# Designing a minibinder against an acetyltransferase

Target acetyltransferase: MIEGIKFIKAEEKYIYSYWQTFDKIAKERKYLAMDEAFPFEETVEFIKNTINKNLPQLFIIDLESDNCIGWCDVLPKTEKVGYLGMGILKEYREKGIGSSLLKQIIDLSKEYGYEKIELDVFKSNSRAIHVYKSLGFVEVNTISSGFTWNDRPVKEEVIQMELTLI

Starting binder: MKESKYKSINIWVEDKNGERVDATFYIDEEDFGKSNTIEVEVEVRGKTHTVEVPFSPNLIFHLFEALQELVQ

In silico complex, binder last:
């Protein structure tokens, strides 16, 4: 158990702090393709839907503040293929939390019935790539691409990775 | 019909020949969060397509994959 935090299945109580955490990480403009959170009302609908469907989704809760400070989810791309997303607030990074969270979401994904987990990650995010590889993810493709979102141009190679569960 | 608020996203990928292909995706923000998928309109190579992609925090990555498939 990593001190001062717990992992829980997503709960409606934490939607507001989840939304704030997502927004903060997105605004770092370094790790997520999104550069800000979705509007709050749409975020509430999204989380309620994922809870109702019992999808693999974990929140990281700081025990002192009782706030969500990170998440990991594996949402359906197909019935048998899940798509991984995760984020952790800056001050909680590099403490082994990401690896522990991934181990748990992988177990939940097997229990849910996925046969494979896929993800995309910016090539520049070498730390995340290292963590994914340490858990058995392999690189399967690279896309040379770019985008503009909210008038912010981004040029990043995207690495596609996958983990076979069965 | 009431006017919807659209967000446009400009995305490009390199095709198999190394050529840059630009596209514009149009997303109605009122559709966010209502389903596990979202229909988006995309203009690419002078044609308009409607694609259905997963709706999640990974939306931009899903749009990359959709464009990659269209330009093959």
């Amino acid at each position: 158990m990593i001190e001062g935090i717990k992992f829980i299945k997503a709960e409606e109580k934490y939607i507001y702090s989840y939304w704030q955490t997502f927004d903060k990480i997105a605004k770092e403009r370094k790790y997520l393709a999104m550069d800000e959170a979705f509007p709050f009302e749409e975020t509430v609908e999204f989380i309620k839907n994922t809870i109702n469907k019992n999808l693999p989704q974990l929140f990281i809760i700081d025990l002192e503040s009782d706030n969500c400070i990170g998440w990991c989810d594996v949402l359906p791309k197909t019935e048998k293929v899940g798509y991984l997303g995760m984020g952790i607030l800056k001050e909680y990074r590099e403490k082994g939390i990401g690896s522990s969270l991934l181990k748990q979401i992988i177990d939940l994904s097997k229990e849910y019935g996925y046969e494979k987990i896929e993800l995309d990650v910016f090539k520049s995010n070498s730390r995340a790539i290292h963590v994914y590889k340490s858990l058995g993810f392999v690189e399967v493709n690279t896309i040379s691409s770019g985008f503009t979102w909210n008038d912010r141009p981004v040029k990043e190679e995207v690495i596609q990775m996958e983990l076979t569960l069965i | 019909m009431k006017e919807s608020k659209y967000k446009s996203i400009n995305i490009w990928v390199e095709d198999k020949n190394g050529e840059r292909v630009d596209a514009t995706f149009y997303i109605d923000e009122e559709d966010f969060g209502k389903s596990n998928t979202i229909e988006v309109e995309v203009e690419v190579r002078g044609k308009t397509h409607t694609v259905e992609v997963p709706f999640s925090p990974n939306l931009i990555f899903h749009l990359f994959e959709a464009l990659q498939e269209l330009v093959q």

All structures and binding effects described here are predicted by computation, not measured.

## The binder's helix and first strand

Problem: What does H62P, in the binder's helix, do to the starting design?

Solution: H62P is expected to help, and this variant becomes the current lead. Proline rests against target Y83, as histidine does. Binder S56 replaces N58 against that ring, while binder E29 and N36 reach target P39 and P76, respectively. The benefit may come from a shift in how the binder sits.

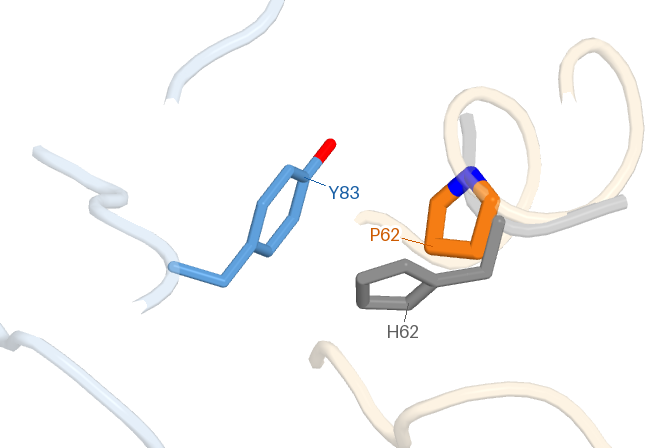
H62P beside target Y83, with the old side chain gray, the new one orange and target residues blue. Here and below, any dashes link polar atoms that lie close in one sampled model; the description keeps to bonds found in a majority of the models.

Problem: How does F64P+E65K, farther along the helix, compare with the current lead?

Solution: The pair underperforms in silico and is dropped. Proline keeps F64's contacts with target S145 and F147 but loses I143, G146 and V158. Lysine touches target I143 and Q160 but gives up E65's salt bridge to target K77. Lost packing, helix strain from proline or the charge reversal could each contribute.

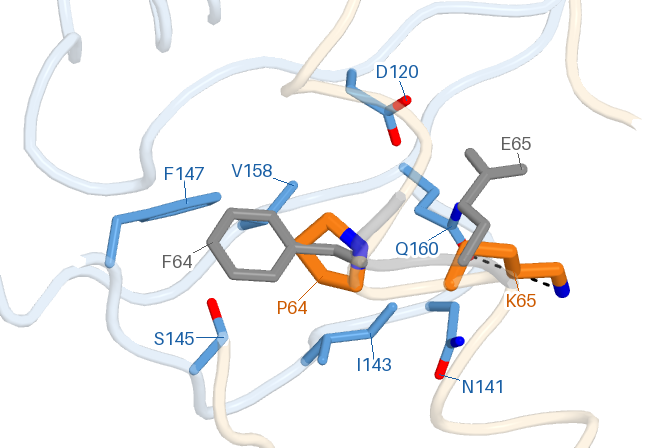
F64P+E65K with target D120, N141, I143, S145, F147, V158 and Q160.

Problem: What follows from adding a positive charge to the helix with Q68R?

Solution: Q68R is predicted to be harmful, so glutamine stays. Both side chains lie against target I143, but the binder loses contacts elsewhere with target P39, N49 and Y83. Binder E65 also approaches the like-charged target E118, suggesting a less favorable fit overall.

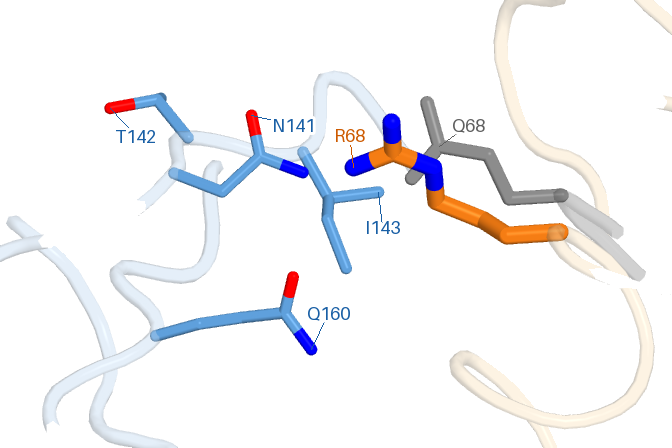
Q68R with target N141, T142, I143 and Q160.

Problem: How does V13G, in the binder's first strand, fare?

Solution: V13G is expected to hurt greatly and is not kept. Valine covers target I143, whereas the glycine variant cannot be placed reliably on the target. Removing the side chain probably costs both hydrophobic contact and strand stability.

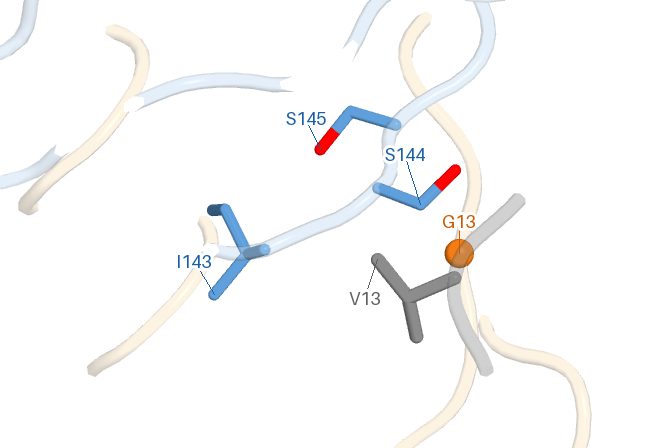
V13G with target I143, S144 and S145.

Problem: What happens with S56H+E65R, in the helix's preceding loop and the helix itself?

Solution: This variant outperforms in silico and becomes the current lead. Where serine touches only target Y83, histidine also reaches L75 and hydrogen-bonds to D73 and the G85 backbone. Arginine replaces an acid near target D120 and forms salt bridges with E118 and D120, although target K77 is now a like-charged neighbor. Both swaps plausibly suit this acidic surface, and neither can be credited alone.

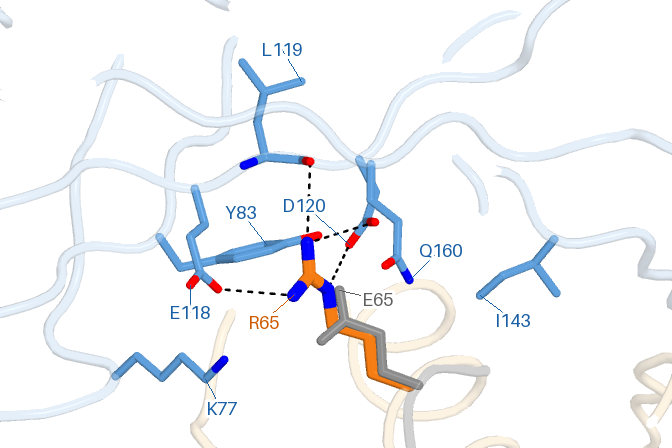
E65R among target K77, Y83, E118, L119, D120 and Q160.

Problem: What is the effect of E30K+F64M, in a binder loop and the helix?

Solution: The combination is expected to hurt and is set aside. Lysine loses E30's marginal contact with target E42, and nearby binder residues let go of target P39 and N49. Methionine retains target S145, F147 and V158, though it may fill the space less well than a ring. Either swap could be responsible.

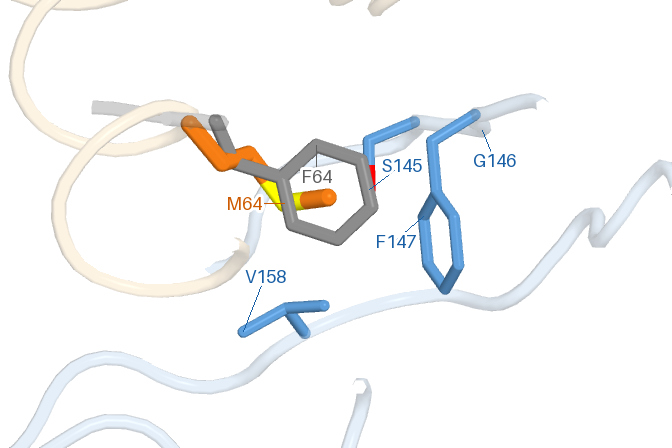
F64M with target S145, G146, F147 and V158.

## The loops and the strand pairing

Problem: How does the design respond to W12F+P57L, in the first strand and the loop before the helix?

Solution: It underperforms by a wide margin in silico, and neither swap stays. Phenylalanine preserves the backbone hydrogen bond to target G146 but loses S144. Leucine adds target Y18 and F38 to proline's partners, F22 and F46, while binder I11 loses target F147. The smaller aromatic ring or a less rigid loop may unsettle the fit.

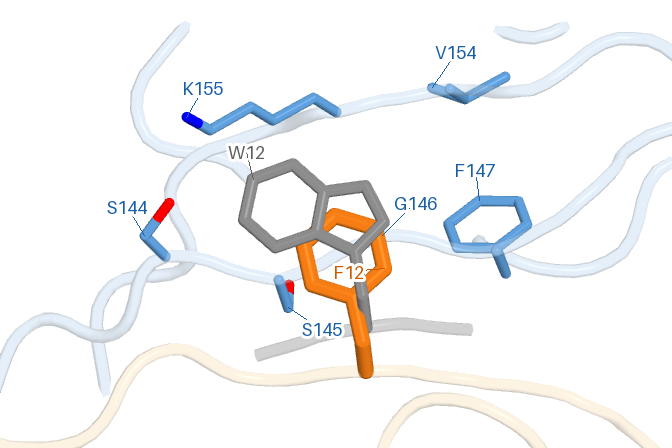
W12F with target S144, S145, G146, F147, V154 and K155.

Problem: What do the loop swaps F32I+N58D do?

Solution: Together they are predicted to be helpful, and both join the current lead. Isoleucine keeps phenylalanine's contacts with target F38 and E42. Aspartate, like asparagine, hydrogen-bonds to the target backbone at A33 and M34, and it adds packing against A33. A carboxylate may accept those bonds more strongly, but the contacts change too little to settle the cause.

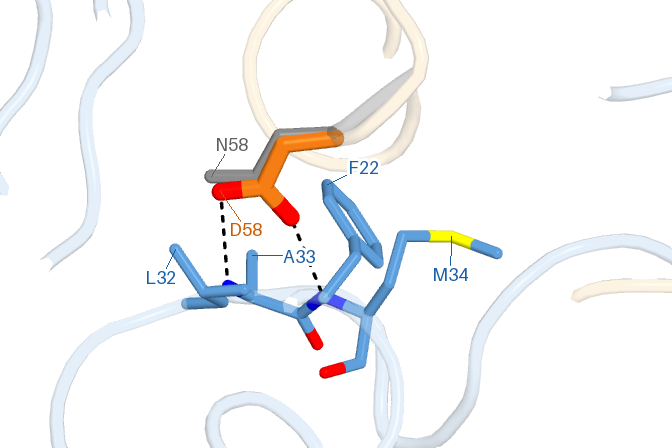
N58D with target F22, L32, A33 and M34.

Problem: How does N10S+I60V, shortening a strand residue and a helix residue, compare?

Solution: The pair outperforms in silico and is carried forward. Asparagine only grazes the target in the preceding lead, whereas serine pairs backbone to backbone with target T148. Valine keeps isoleucine's contacts with target A33 and M34 and adds F147. Binder W12 also gains target F147 and a hydrogen bond to the V154 backbone. The smaller side chains may let the strands settle closer.

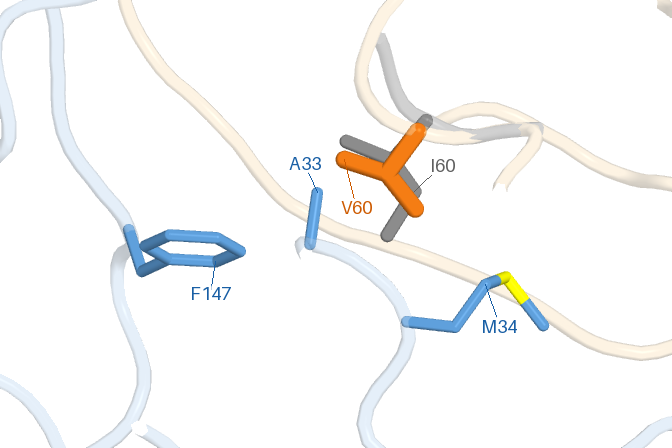
I60V with target A33, M34 and F147.

Problem: What comes of F55Y+L59F, around the start of the helix?

Solution: This variant is predicted to be very harmful and is discarded. Binder position 55 still meets target F38 and F46, and position 59 still meets F38. Elsewhere, binder K7 and S10 lose packing against target M34 and T148, respectively. Added bulk or a buried hydroxyl may be unwelcome, though the contacts hardly explain so large an effect.

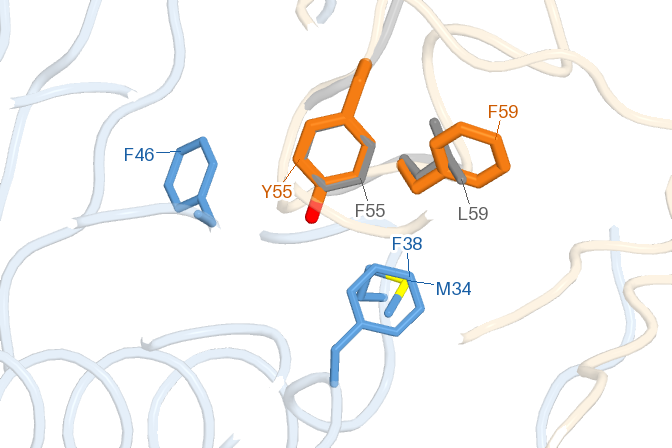
F55Y+L59F with target M34, F38 and F46.

Problem: How does I11Y+R20Q, in the first and second strands, fare?

Solution: These swaps are expected to hurt severely, so the current lead stands. Tyrosine keeps isoleucine's contact with target F147 and adds a hydrogen bond to the A33 backbone. Glutamine trades arginine's glancing contacts for target P153. Binder S10 and W12, however, lose their hydrogen bonds to target T148 and V154, which suggests disturbed strand pairing.

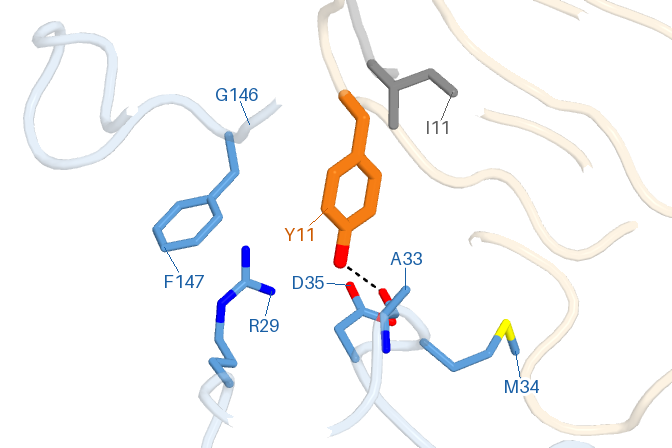
I11Y with target R29, A33, M34, D35, G146 and F147.

## Around target F38

Problem: What does E29Y+L59M, in a loop and the helix, change?

Solution: The pair is predicted to be harmless but offers no clear gain and is not adopted. Tyrosine adds target E42 to glutamate's contacts with F38 and P39, while methionine meets target F38 as leucine does. Extra contact here seems to count for little.

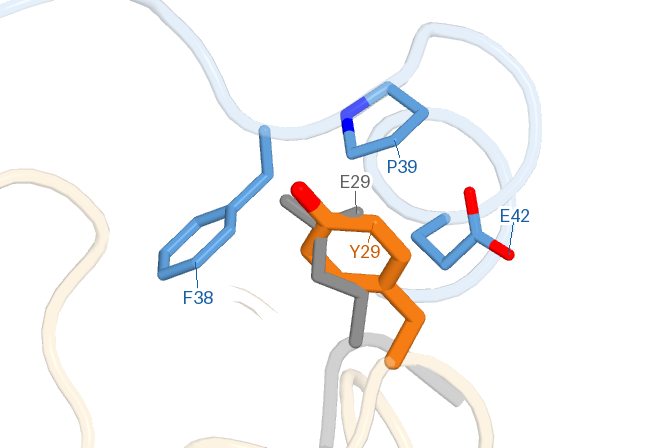
E29Y with target F38, P39 and E42.

Problem: What about branched side chains at the same positions, E29I+L59I?

Solution: In silico this variant is about level with the current lead, which stays. Binder I29 likewise adds target E42, and I59 remains against target F38. Both positions appear to accept several shapes, at least in these pairings.

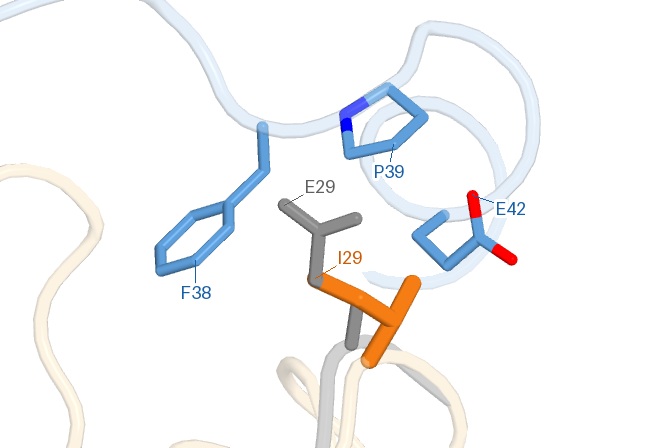
E29I with target F38, P39 and E42.

## The loops and the helix face

Problem: What happens when I32K+H56E puts charges into two binder loops?

Solution: The variant is predicted to be highly harmful and is dropped. No dependable bound arrangement emerges, so its contacts are unknown. In the current lead, I32 lies against target F38 and E42, and H56 hydrogen-bonds to target D73. Glutamate could repel D73, and lysine may suit the aromatic surface poorly.

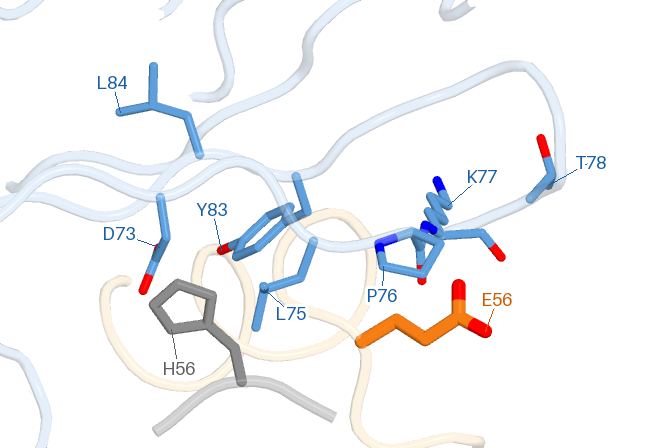
H56E, laid onto the earlier design's pose, with target D73, L75, P76, K77, T78, Y83 and L84.

Problem: How does S35D+P62H, a loop swap plus a return to the helix's original histidine, compare?

Solution: It is expected neither to help nor to hurt, and is not kept. Aspartate loses serine's faint contact with target K53, histidine meets target Y83 as proline does, and binder H56 loses its bond to target G85. Proline's earlier advantage may therefore depend on the surrounding sequence.

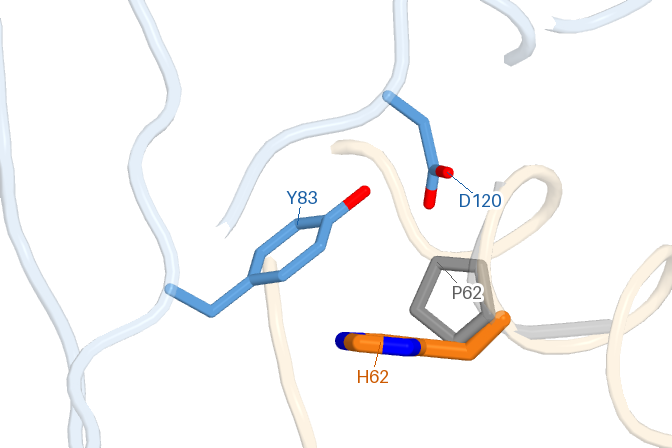
P62H with target Y83 and D120.

Problem: What does P57K do in the loop before the helix?

Solution: P57K underperforms badly in silico, so proline stays. Lysine keeps target F22 and F46, adds Y18 and forms a salt bridge with D73, yet binder S10 and W12 lose contacts with target T148, F147 and V154. Since the leucine variant also fares poorly, this aromatic pocket probably favors proline's compact, rigid ring.

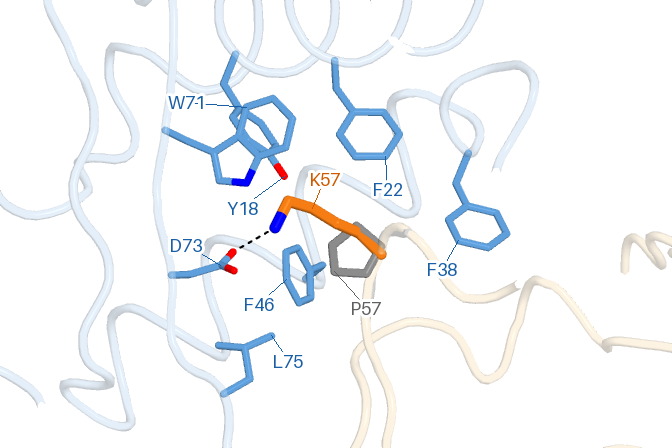
P57K among target Y18, F22, F38, F46, W71, D73 and L75.

Problem: What is the effect of V60A+R65Q, both in the helix?

Solution: The pair is predicted to be roughly neutral, leaving the current lead unchanged. Alanine keeps target A33 and M34 but loses F147. Glutamine gives up the salt bridges to target E118 and D120 and hydrogen-bonds to Q160. That bond and relief from repulsion by target K77 may compensate, so the salt bridges appear dispensable.

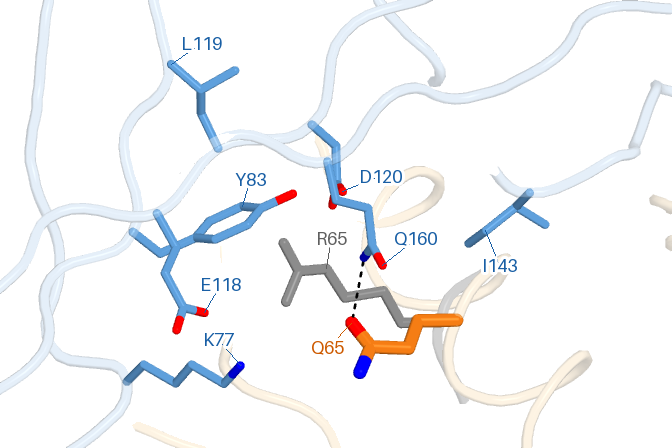
R65Q among target K77, Y83, E118, L119, D120 and Q160.

Problem: How does the loop swap I32L fare?

Solution: I32L is predicted to be harmless, with no clear benefit, and isoleucine stays. Both isomers touch target F38 and E42, suggesting that the branch point matters little here.

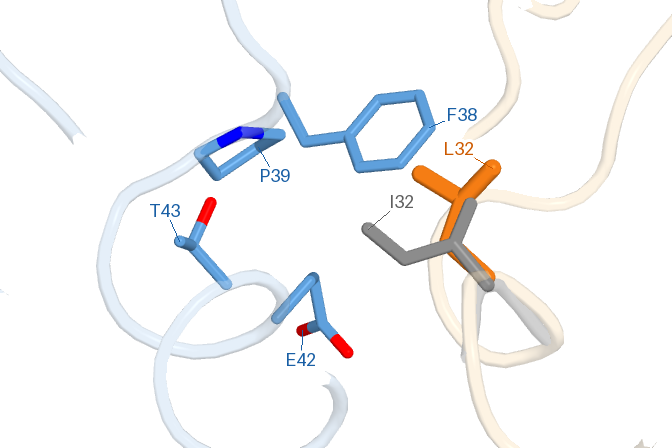
I32L with target F38, P39, E42 and T43.

## What this target wants from a binder

The best design carries N10S+F32I+S56H+N58D+I60V+H62P+E65R. It far outperforms the starting design in silico, and its interface is predicted with confidence.

Final binder: MKESKYKSISIWVEDKNGERVDATFYIDEEDIGKSNTIEVEVEVRGKTHTVEVPFHPDLVFPLFRALQELVQ

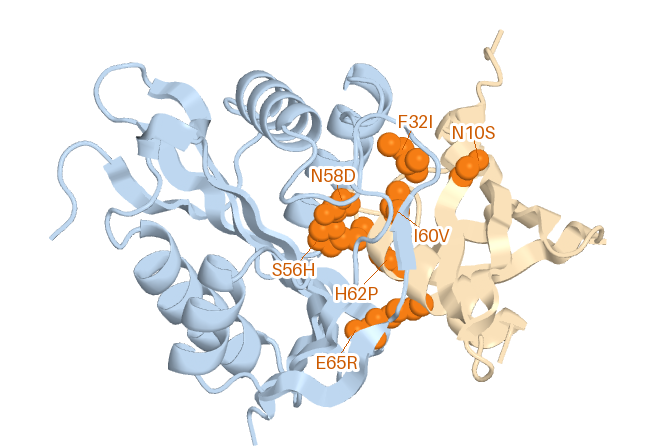
The final complex, with the target pale blue, the binder pale orange and side chains that differ from the start as orange spheres.

The predictions favor a first strand whose backbone pairs with target S144, G146 and T148. Along that binder strand, they favor a small residue at 10, isoleucine at 11, tryptophan at 12 and valine at 13 to cover target I143.

Against target F22, F38 and F46, they favor hydrophobic binder residues: isoleucine or leucine at 32, phenylalanine at 55, proline at 57 and a nonaromatic side chain at 59. Nearby, binder H56 supplies a hydrogen bond to target D73, and binder D58 engages the backbone of target A33 and M34.

On the binder's helix, the favored pattern is a small hydrophobic residue at 60, phenylalanine at 64 and arginine or glutamine at 65, facing target D120 and Q160. Binder F61 also packs broadly, though no variant tests it.

The predictions argue most directly against glycine at 13, lysine at 57 and arginine at 68. Paired swaps also cast doubt on tyrosine at 11 or 55, phenylalanine at 12 or 59, lysine at 32, glutamate at 56, leucine at 57 and replacing F64. Across these variants, a new local contact is not expected to help when it comes with a looser hold by the first strand.